The target, a bacterial D-aminoacyl-tRNA deacylase: MRAVVQRVLQASVAIDGAVHGAIDGGLLVYLGVGKGDGPKESEWLLGKLLGLRIFANAEGKMDRSVLDVGGALLLVSQFTLYGDLKKGLRPSFEGAMEPALARASYDDFVTRARQRIRVETGVFAADMRVSSVNDGPVTIWIDSEKSAGMSR

The starting binder, a nanobody (VHH): EVQLLESGGGEVQPGGSLRLSCAASGFTISEAATSWYRQAPGKQREWVSTIRPDGIILYAESVKGRFTISRDNAKNTLYLQMSSLRAEDTAVYYCAKPTDKKSGSLDDLFSWGQGTLVTVKP

Predicted starting complex, target first:
């Protein structure tokens, strides 16, 4: 399971010119579901997202989590995080989970996240326009495959 | 040591009101994002509302317009005023504060109270 995580002052997803989901502050999360991902990968990644100490304390140092600041998540499905350029400039996405199973896994991830924090979403596989103000900037890449077999 | 103690639960008729309290110790309530969660029988715990240190308030869609979170900084106490109660609001209600401990486990992200039962009769 892969994520690109951005600390944002605000973020929103628009579909057909209308805002579908928006947050004022927290994390914009692009989430990709890979082949073999299951509940273990979802719980591991969600724990990392909620525990990341990338928000400033009173001294301006990154020491606070999104939970500490009472922020929200904006979760956006992004299978292109599995883009592979080994064989040319056209990406292969062979590591990405099949779309129907990926939708089920994404929906499960959203359900798990909503038990812990306010969550806004896009729509799986929709043509989405994502707007954000990255605060920092702060952008973090997370890949559960580098840790999943050891992070039980 | 952080401690959270909920009170004010009970039985109420549909459309009724209750006020929950959460007495906090071991931290200053105005300096942390503090929240209410609930767990209905046979269901997982779900987020209800948060008040941030800066005073910004967030609600779950299911409780907007019916529930009001507040705090009293002098008493170090968090409140949840519940009104227009429905049968689906029946749950054990918990207050929570994000833990200061660095942990990768979802179960260790919060300090929890013991909970207070709210029962809305059919």
């Amino acid at each position: 399971m892969r994520a690109v995580v951005q600390r944002v002052l605000q973020a929103s997803v628009a579909i057909d010119g209308a805002v579908h989901g928006a947050i004022d502050g927290g994390l914009l999360v692009y989430l990709g579901v890979g082949k073999g991902d299951g509940p273990k990968e979802s719980e591991w990644l969600l724990g990392k997202l909620l525990g990341l100490r990338i928000f400033a304390n009173a001294e301006g140092k990154m020491d606070r989590s999104v939970l500490d600041v009472g922020g929200a998540l904006l979760l956006v499905s992004q299978f292109t995080l599995y883009g592979d350029l080994k064989k040319g400039l056209r990406p292969s996405f062979e590591g990405a989970m099949e779309p129907a199973l990926a939708r089920a896994s994404y929906d499960d991830f959203v359900t798990r996240a909503r038990q812990r924090i306010r969550v806004e979403t896009g729509v799986f596989a929709a043509d989405m326009r994502v707007s954000s103000v990255n605060d920092g900037p702060v952008t973090i890449w997370i890949d559960s495959e580098k840790s999943a077999g050891m992070s039980r | 040591e952080v401690q959270l103690l909920e009170s004010g639960g009970g039985e109420v008729q549909p459309g009724g009101s209750l006020r929950l309290s959460c007495a906090a110790s071991g931290f200053t309530i105005s300096e942390a994002a503090t929240s209410w969660y609930r767990q209905a029988p046979g269901k997982q715990r779900e987020w209800v509302s948060t008040i941030r240190p800066d005073g910004i308030i967030l609600y779950a869609e299911s409780v907007k317009g019916r529930f009001t979170i507040s705090r009293d900084n002098a008493k170090n106490t968090l409140y949840l005023q519940m009104s227009s109660l429905r049968a689906e609001d029946t749950a054990v209600y918990y207050c929570a504060k994000p833990t200061d401990k660095k942990s990768g486990s979802l179960d260790d992200l919060f300090s929890w109270g013991q909970g207070t039962l709210v029962t809305v009769k059919p």

The site combines helical target residues, including E43, L46, G47, L50, L67, D68, Q115 and R116, with loop residues such as D24, R53, R64, G70 and R118. Numbering is sequential along each chain and follows no antibody scheme. All structures here are models, and all binding outcomes are predictions made from them, with nothing measured.

At the start, the binder's third variable loop, CDR3, covers a largely hydrophobic patch. Its L106 lies against target E43, L46 and G47, while its P98, L109 and F110 gather around target L67. In CDR2, R52 hydrogen-bonds to the backbone of target V69. Framework residues Y37, Q44 and W47 meet target R116, Q115 and R118, respectively.

## Trial 1: position 101

The mutation is K to S at position 101 in CDR3, where the lysine has no lasting contact with the target. The variant's predicted affinity, set against the starting design, comes out about even. The serine does not engage the target either, which may explain the indifference, and the starting design stays.

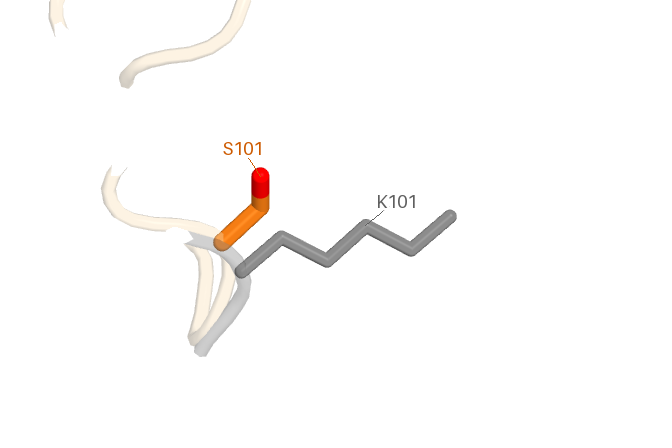
K to S at position 101, with the old side chain gray and the new one orange; target residues, blue in close-ups, are too distant to be drawn here. Each close-up shows one of several predicted models, with close polar atoms joined by dashes; some don't hold up in repeat predictions, and the text doesn't count them.

## Trial 2: position 50

T to G at position 50 removes a CDR2 side chain that grazes target G70. The models suggest this makes the binder neither tighter nor looser. Glycine makes no stable contact, while binder R52 gains a salt bridge with target D24. The gain may be offset by a more flexible backbone. The threonine is kept.

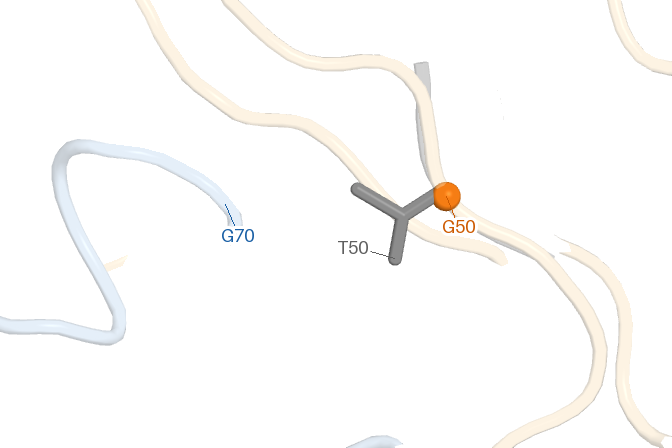
T to G at position 50, beside target G70.

## Trial 3: position 53

P to Y at position 53 replaces a CDR2 proline in light contact with target D68. The change seems to hurt predicted binding. The variant has no reliable modeled placement, so its contacts cannot be read. The loop may need proline's rigidity or compactness, and the proline stays.

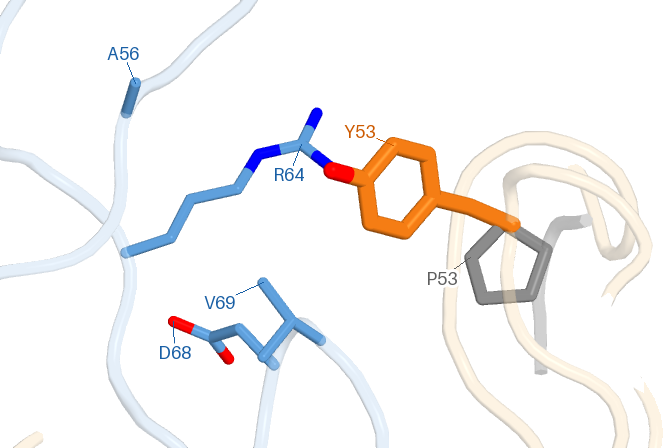
P to Y at position 53, with target A56, R64, D68 and V69.

## Trial 4: position 57

I to T at position 57 alters a CDR2 residue with no consistent target contact. Of the starting design and this variant, the better predicted binder is the variant. The threonine also stays off the target, but contacts appear elsewhere: the backbone of binder E31 hydrogen-bonds to target R64, binder A33 pairs backbone to backbone with target D68, and binder R52 forms a salt bridge with target D24. Binder Q44 loses its hydrogen bond to target Q115. The effect looks indirect, perhaps through how CDR1 and CDR2 settle. The mutation is carried forward.

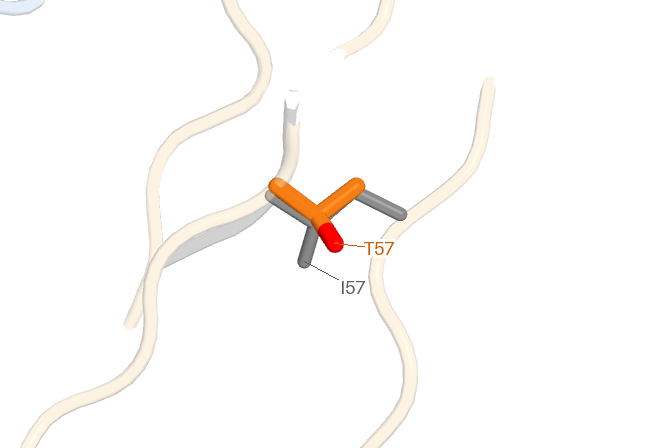
I to T at position 57, with no target residue near enough to draw.

## Trial 5: position 33

A to Y at position 33 enlarges the CDR1 residue whose backbone now bonds to that of target D68. Its computed affinity comes out far behind the best design so far. No dependable complex emerges, plausibly because a ring cannot fit where the backbones approach so closely. The alanine remains.

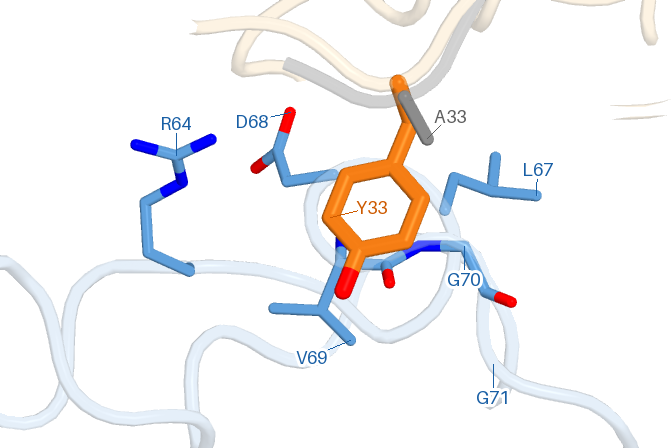
A to Y at position 33, laid onto the earlier design's pose, with target R64 and L67 through G71.

## Trial 6: position 53

P to I at position 53 changes the proline that now brushes target D68 and V69. This is expected to make the binder looser than the best design so far. Isoleucine only skims target R64 and D68, and the hydrogen bonds from binder E31, A33 and R52 to target R64, D68 and G70 disappear. As with tyrosine, the likely cost is a loop shape that positions the neighbors. Proline is retained.

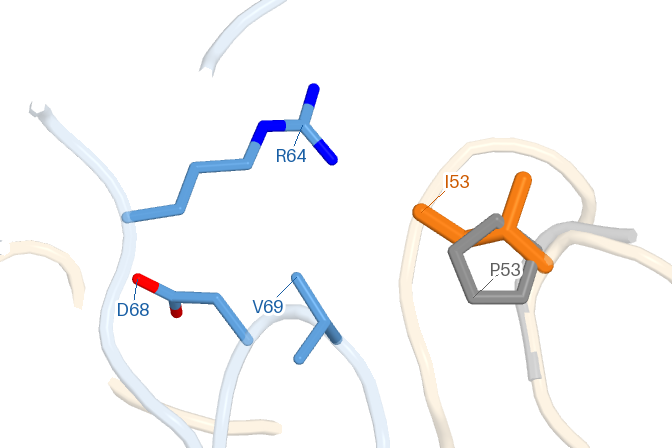
P to I at position 53, near target R64, D68 and V69.

## Trial 7: position 101

K to S at position 101 is now made in the design carrying T57, where the lysine still has no settled contact. In the models, the change seems to help. Serine lightly touches target R53, and the backbone of binder T99 hydrogen-bonds to that arginine. Binder W47 gains a backbone bond with target Q115 and rests against target R116, while binder Q44 and L106 lose their packing with target Q115 and E43, respectively.

Removing a positive charge near an arginine may let CDR3 approach. Since the same mutation is neutral in trial 1, any such benefit seems to depend on the background. S101 is carried forward.

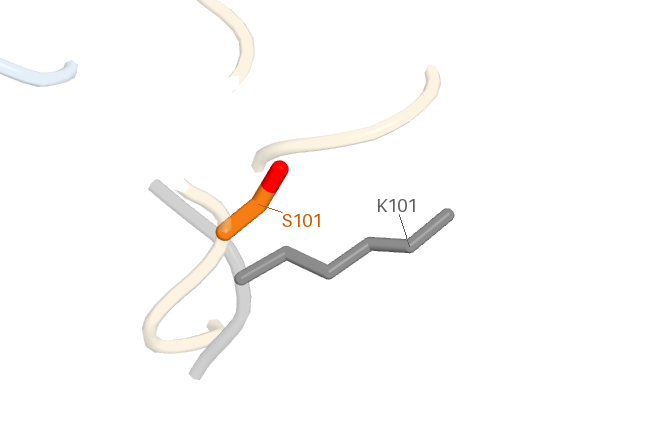
K to S at position 101, with no target residue within drawing range.

## Trial 8: position 33

A to H at position 33 puts an imidazole on the residue paired with the backbone of target D68. Of the two, the best design so far is the better predicted binder by a wide margin. The variant cannot be placed with confidence. Histidine probably meets the same lack of room as tyrosine, and it is dropped.

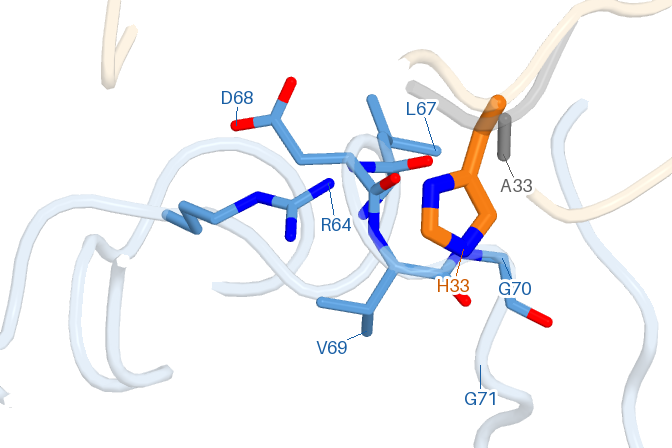
A to H at position 33, overlaid on the earlier design's pose, with target R64 and L67 through G71.

## Trial 9: position 33

A to V at position 33 gives the same partner of target D68 a branched aliphatic side chain. Predicted affinity comes out behind the best design so far. Valine fits against target D68, V69 and G70, but the backbone pairing goes, as do the hydrogen bonds from binder R52 to target G70 and binder T99 to target R53. Even modest bulk appears to hold the backbones apart, so alanine stays.

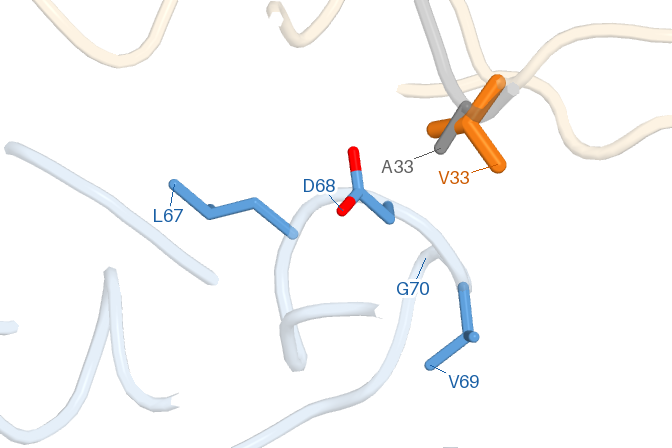
V in place of A at position 33, with target L67 through G70.

## Trial 10: position 110

F to A at position 110 removes a CDR3 ring that rests on target L67. This is predicted to make the binder tighter than the best design so far. Alanine has no regular contact, but the framework contacts rearrange. Binder Y37 and R45 gain hydrogen bonds to the backbones of target I117 and Q115, although R45 also nears the like charge of target R116. Binder W47 gives up its bond to target Q115 and its packing with target R116 and I117. Losing the ring may let the framework sit more favorably. A110 is carried forward.

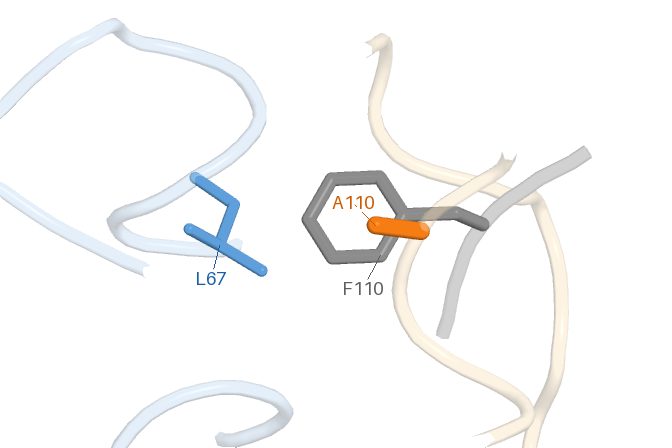
F to A at position 110, beside target L67.

## Trial 11: position 106

L to Y at position 106 replaces the CDR3 leucine seated among target E43, L46, G47 and R116. The change seems to hurt modeled binding badly. Tyrosine trades target G47 for L50 and adds a backbone hydrogen bond to target R116, but binder Y37 and R45 lose their newly gained bonds as binder W47 returns to target Q115 and I117. The ring may be too large to fit without shifting the framework. Leucine stays.

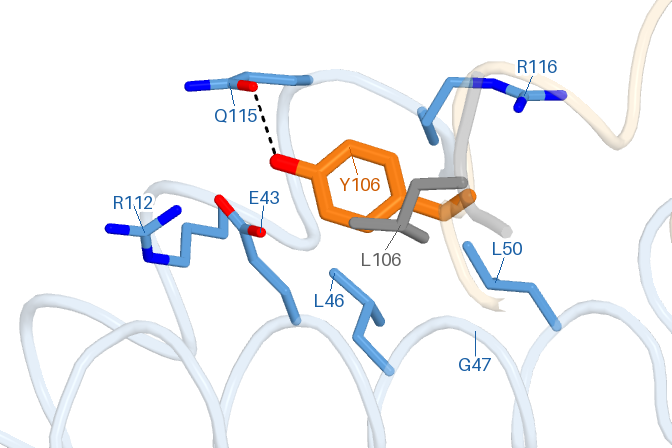
L to Y at position 106, among target residues including E43, L46, G47, L50 and R116.

## Trial 12: position 106

L to S at position 106 puts a small polar residue where leucine meets target E43, L46, G47 and R116. Between this variant and the best design so far, the predictions strongly favor the latter. Serine holds no contact, and the salt bridge from binder D107 to target R116 is lost. Taken with tyrosine, this suggests a need for a hydrophobic side chain of about leucine's size. Leucine is kept.

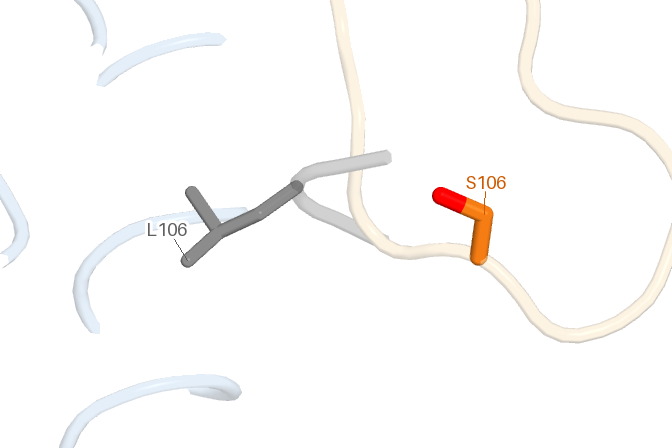
L to S at position 106, with the old binder laid onto the new pose and no target residue close enough to show.

## Trial 13: position 104

G to Y at position 104 adds a side chain where CDR3 skims target G47 and K48. Computed affinity falls far behind the best design so far. Tyrosine presses against both residues, but binder Y37 and R45 lose their bonds to target I117 and Q115, and binder W47 resumes its earlier contacts. Glycine probably allows a close approach or a turn that tyrosine cannot, and it stays.

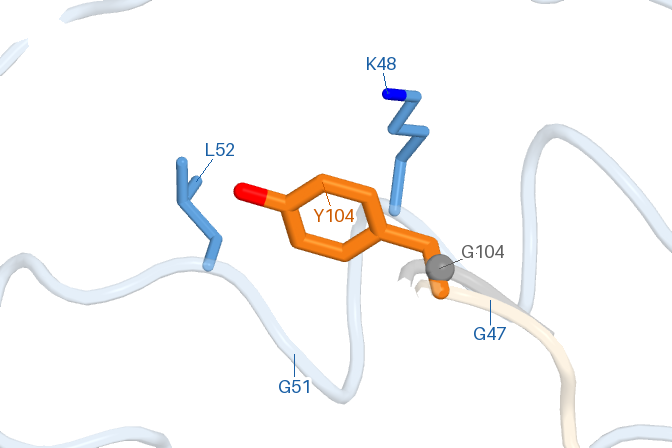
G to Y at position 104, with target G47, K48, G51 and L52.

## Trial 14: position 98

P to L at position 98 changes a CDR3 proline lying against target L67 and D68. The binder is predicted to become much looser. Leucine keeps only the L67 contact. Binder R52 loses its salt bridge with target D24 and its bond to target G70, and binder R45 loses its bond to target Q115. Such scattered losses suggest that proline sets the loop's shape and with it the wider fit. The mutation is dropped.

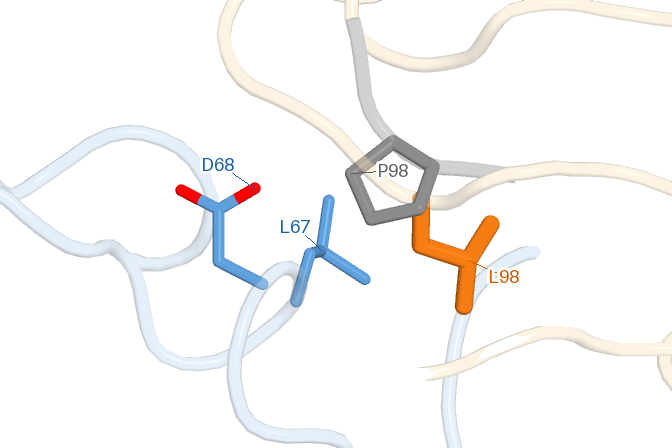
P to L at position 98, beside target L67 and D68.

## Trial 15: position 58

L to Y at position 58 replaces a CDR2 leucine in marginal contact with target D24 and G70. The change appears to hurt predicted binding greatly. Tyrosine hydrogen-bonds to target D24 and lies against it and target R118, yet binder Y37 and R45 again lose their bonds to target I117 and Q115. The local gains may come at the price of displacing the framework. Leucine remains.

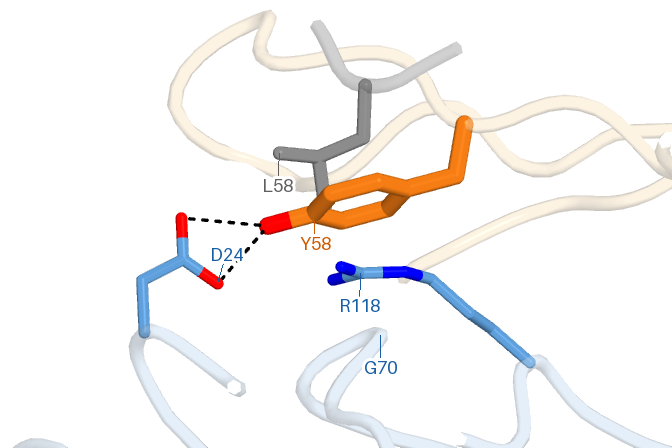
L to Y at position 58, with target D24, G70 and R118.

## Trial 16: position 32

A to Y at position 32 enlarges a CDR1 residue that just reaches target R64 and D68. Of the two designs, the far better predicted binder is the best design so far. Tyrosine contacts both residues more fully and hydrogen-bonds to target R64, but the same bonds from binder Y37 and R45 are lost. Bulk at this edge may tilt the whole binder. Alanine is retained.

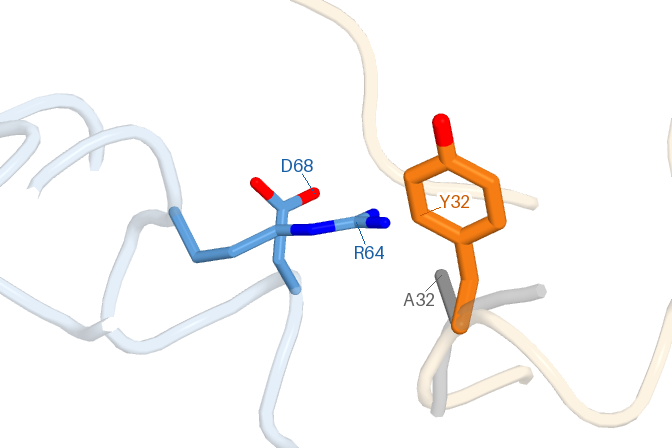
A to Y at position 32, next to target R64 and D68.

## Trial 17: position 101

S to T at position 101 adds a methyl group to the serine that grazes target R53. Expected affinity comes out about level with the best design so far. Threonine touches that arginine just as lightly, though the backbone of binder D100 loses its hydrogen bond to it. Either small polar residue seems acceptable, and serine stays.

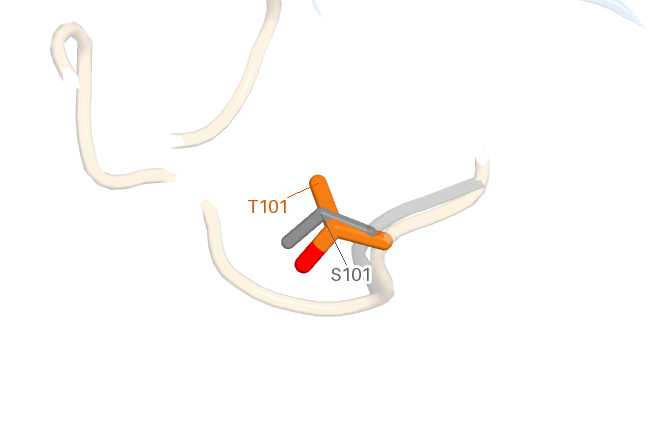
S to T at position 101, with no target residue near enough to appear.

## Trial 18: position 52

R to F at position 52 replaces the CDR2 arginine that forms a salt bridge with target D24 and both rests on and hydrogen-bonds to target G70. The models make this a much looser binder, with no trustworthy placement on the target. Phenylalanine offers neither the charge nor the hydrogen-bond donors, which likely explains the loss. Arginine is kept.

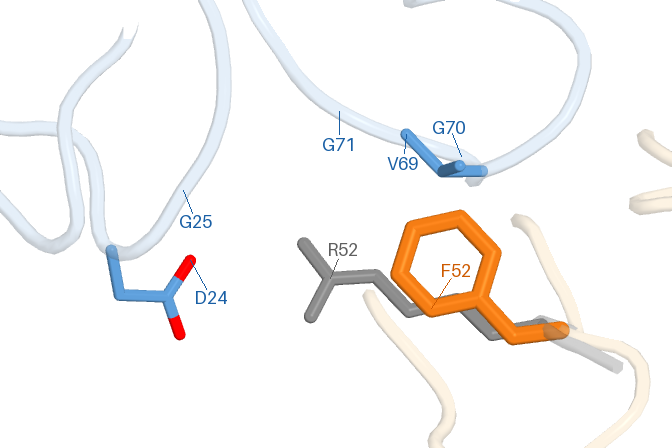
R to F at position 52, laid onto the earlier design's pose, with target D24, G25 and V69 through G71.

## The resulting design

The best design overall: EVQLLESGGGEVQPGGSLRLSCAASGFTISEAATSWYRQAPGKQREWVSTIRPDGITLYAESVKGRFTISRDNAKNTLYLQMSSLRAEDTAVYYCAKPTDSKSGSLDDLASWGQGTLVTVKP

It carries I to T at position 57, K to S at position 101 and F to A at position 110, and is predicted to bind far better than the starting design.

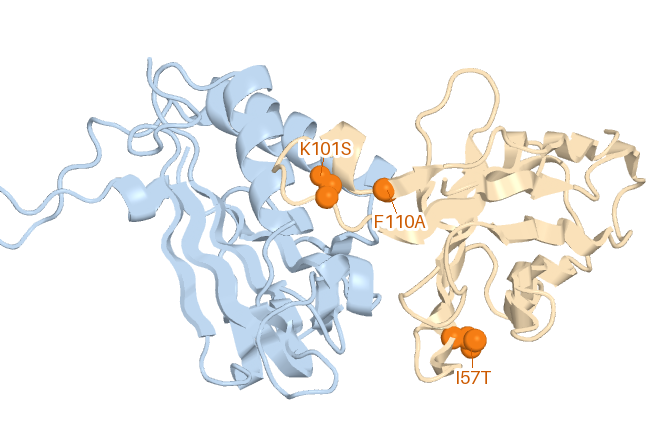
The whole final complex, with the target pale blue, the binder pale orange and the side chains that differ from the start as orange spheres.

## What this target wants

The predictions favor a closely fitted hydrophobic CDR3 over the target's helices. Binder L106 sits against target E43, L46, G47 and R116, and neither tyrosine nor serine can stand in for it. Binder P98 is preferred against target L67 and D68. Binder L109 covers target G47, L50 and G51, though no trial varies it.

Around this patch, the models favor polar anchors, notably arginine at binder position 52 for target D24 and the G70 backbone. Alanine at position 33 suits the backbone pairing with target D68. On the other flank, binder Y37, Q44 and R45 hydrogen-bond to the target's Q115 to I117 stretch, and binder D107 pairs with target R116, although none of these is tested by mutation.

Positions with little direct contact matter too. The predictions prefer proline at binder position 53, threonine at 57, serine or threonine at 101 once T57 is present, and alanine over phenylalanine at 110. The main thing to avoid is added bulk at binder positions 32, 33, 58, 104 and 106, where new local contacts repeatedly come with lost hydrogen bonds elsewhere and weaker predicted binding.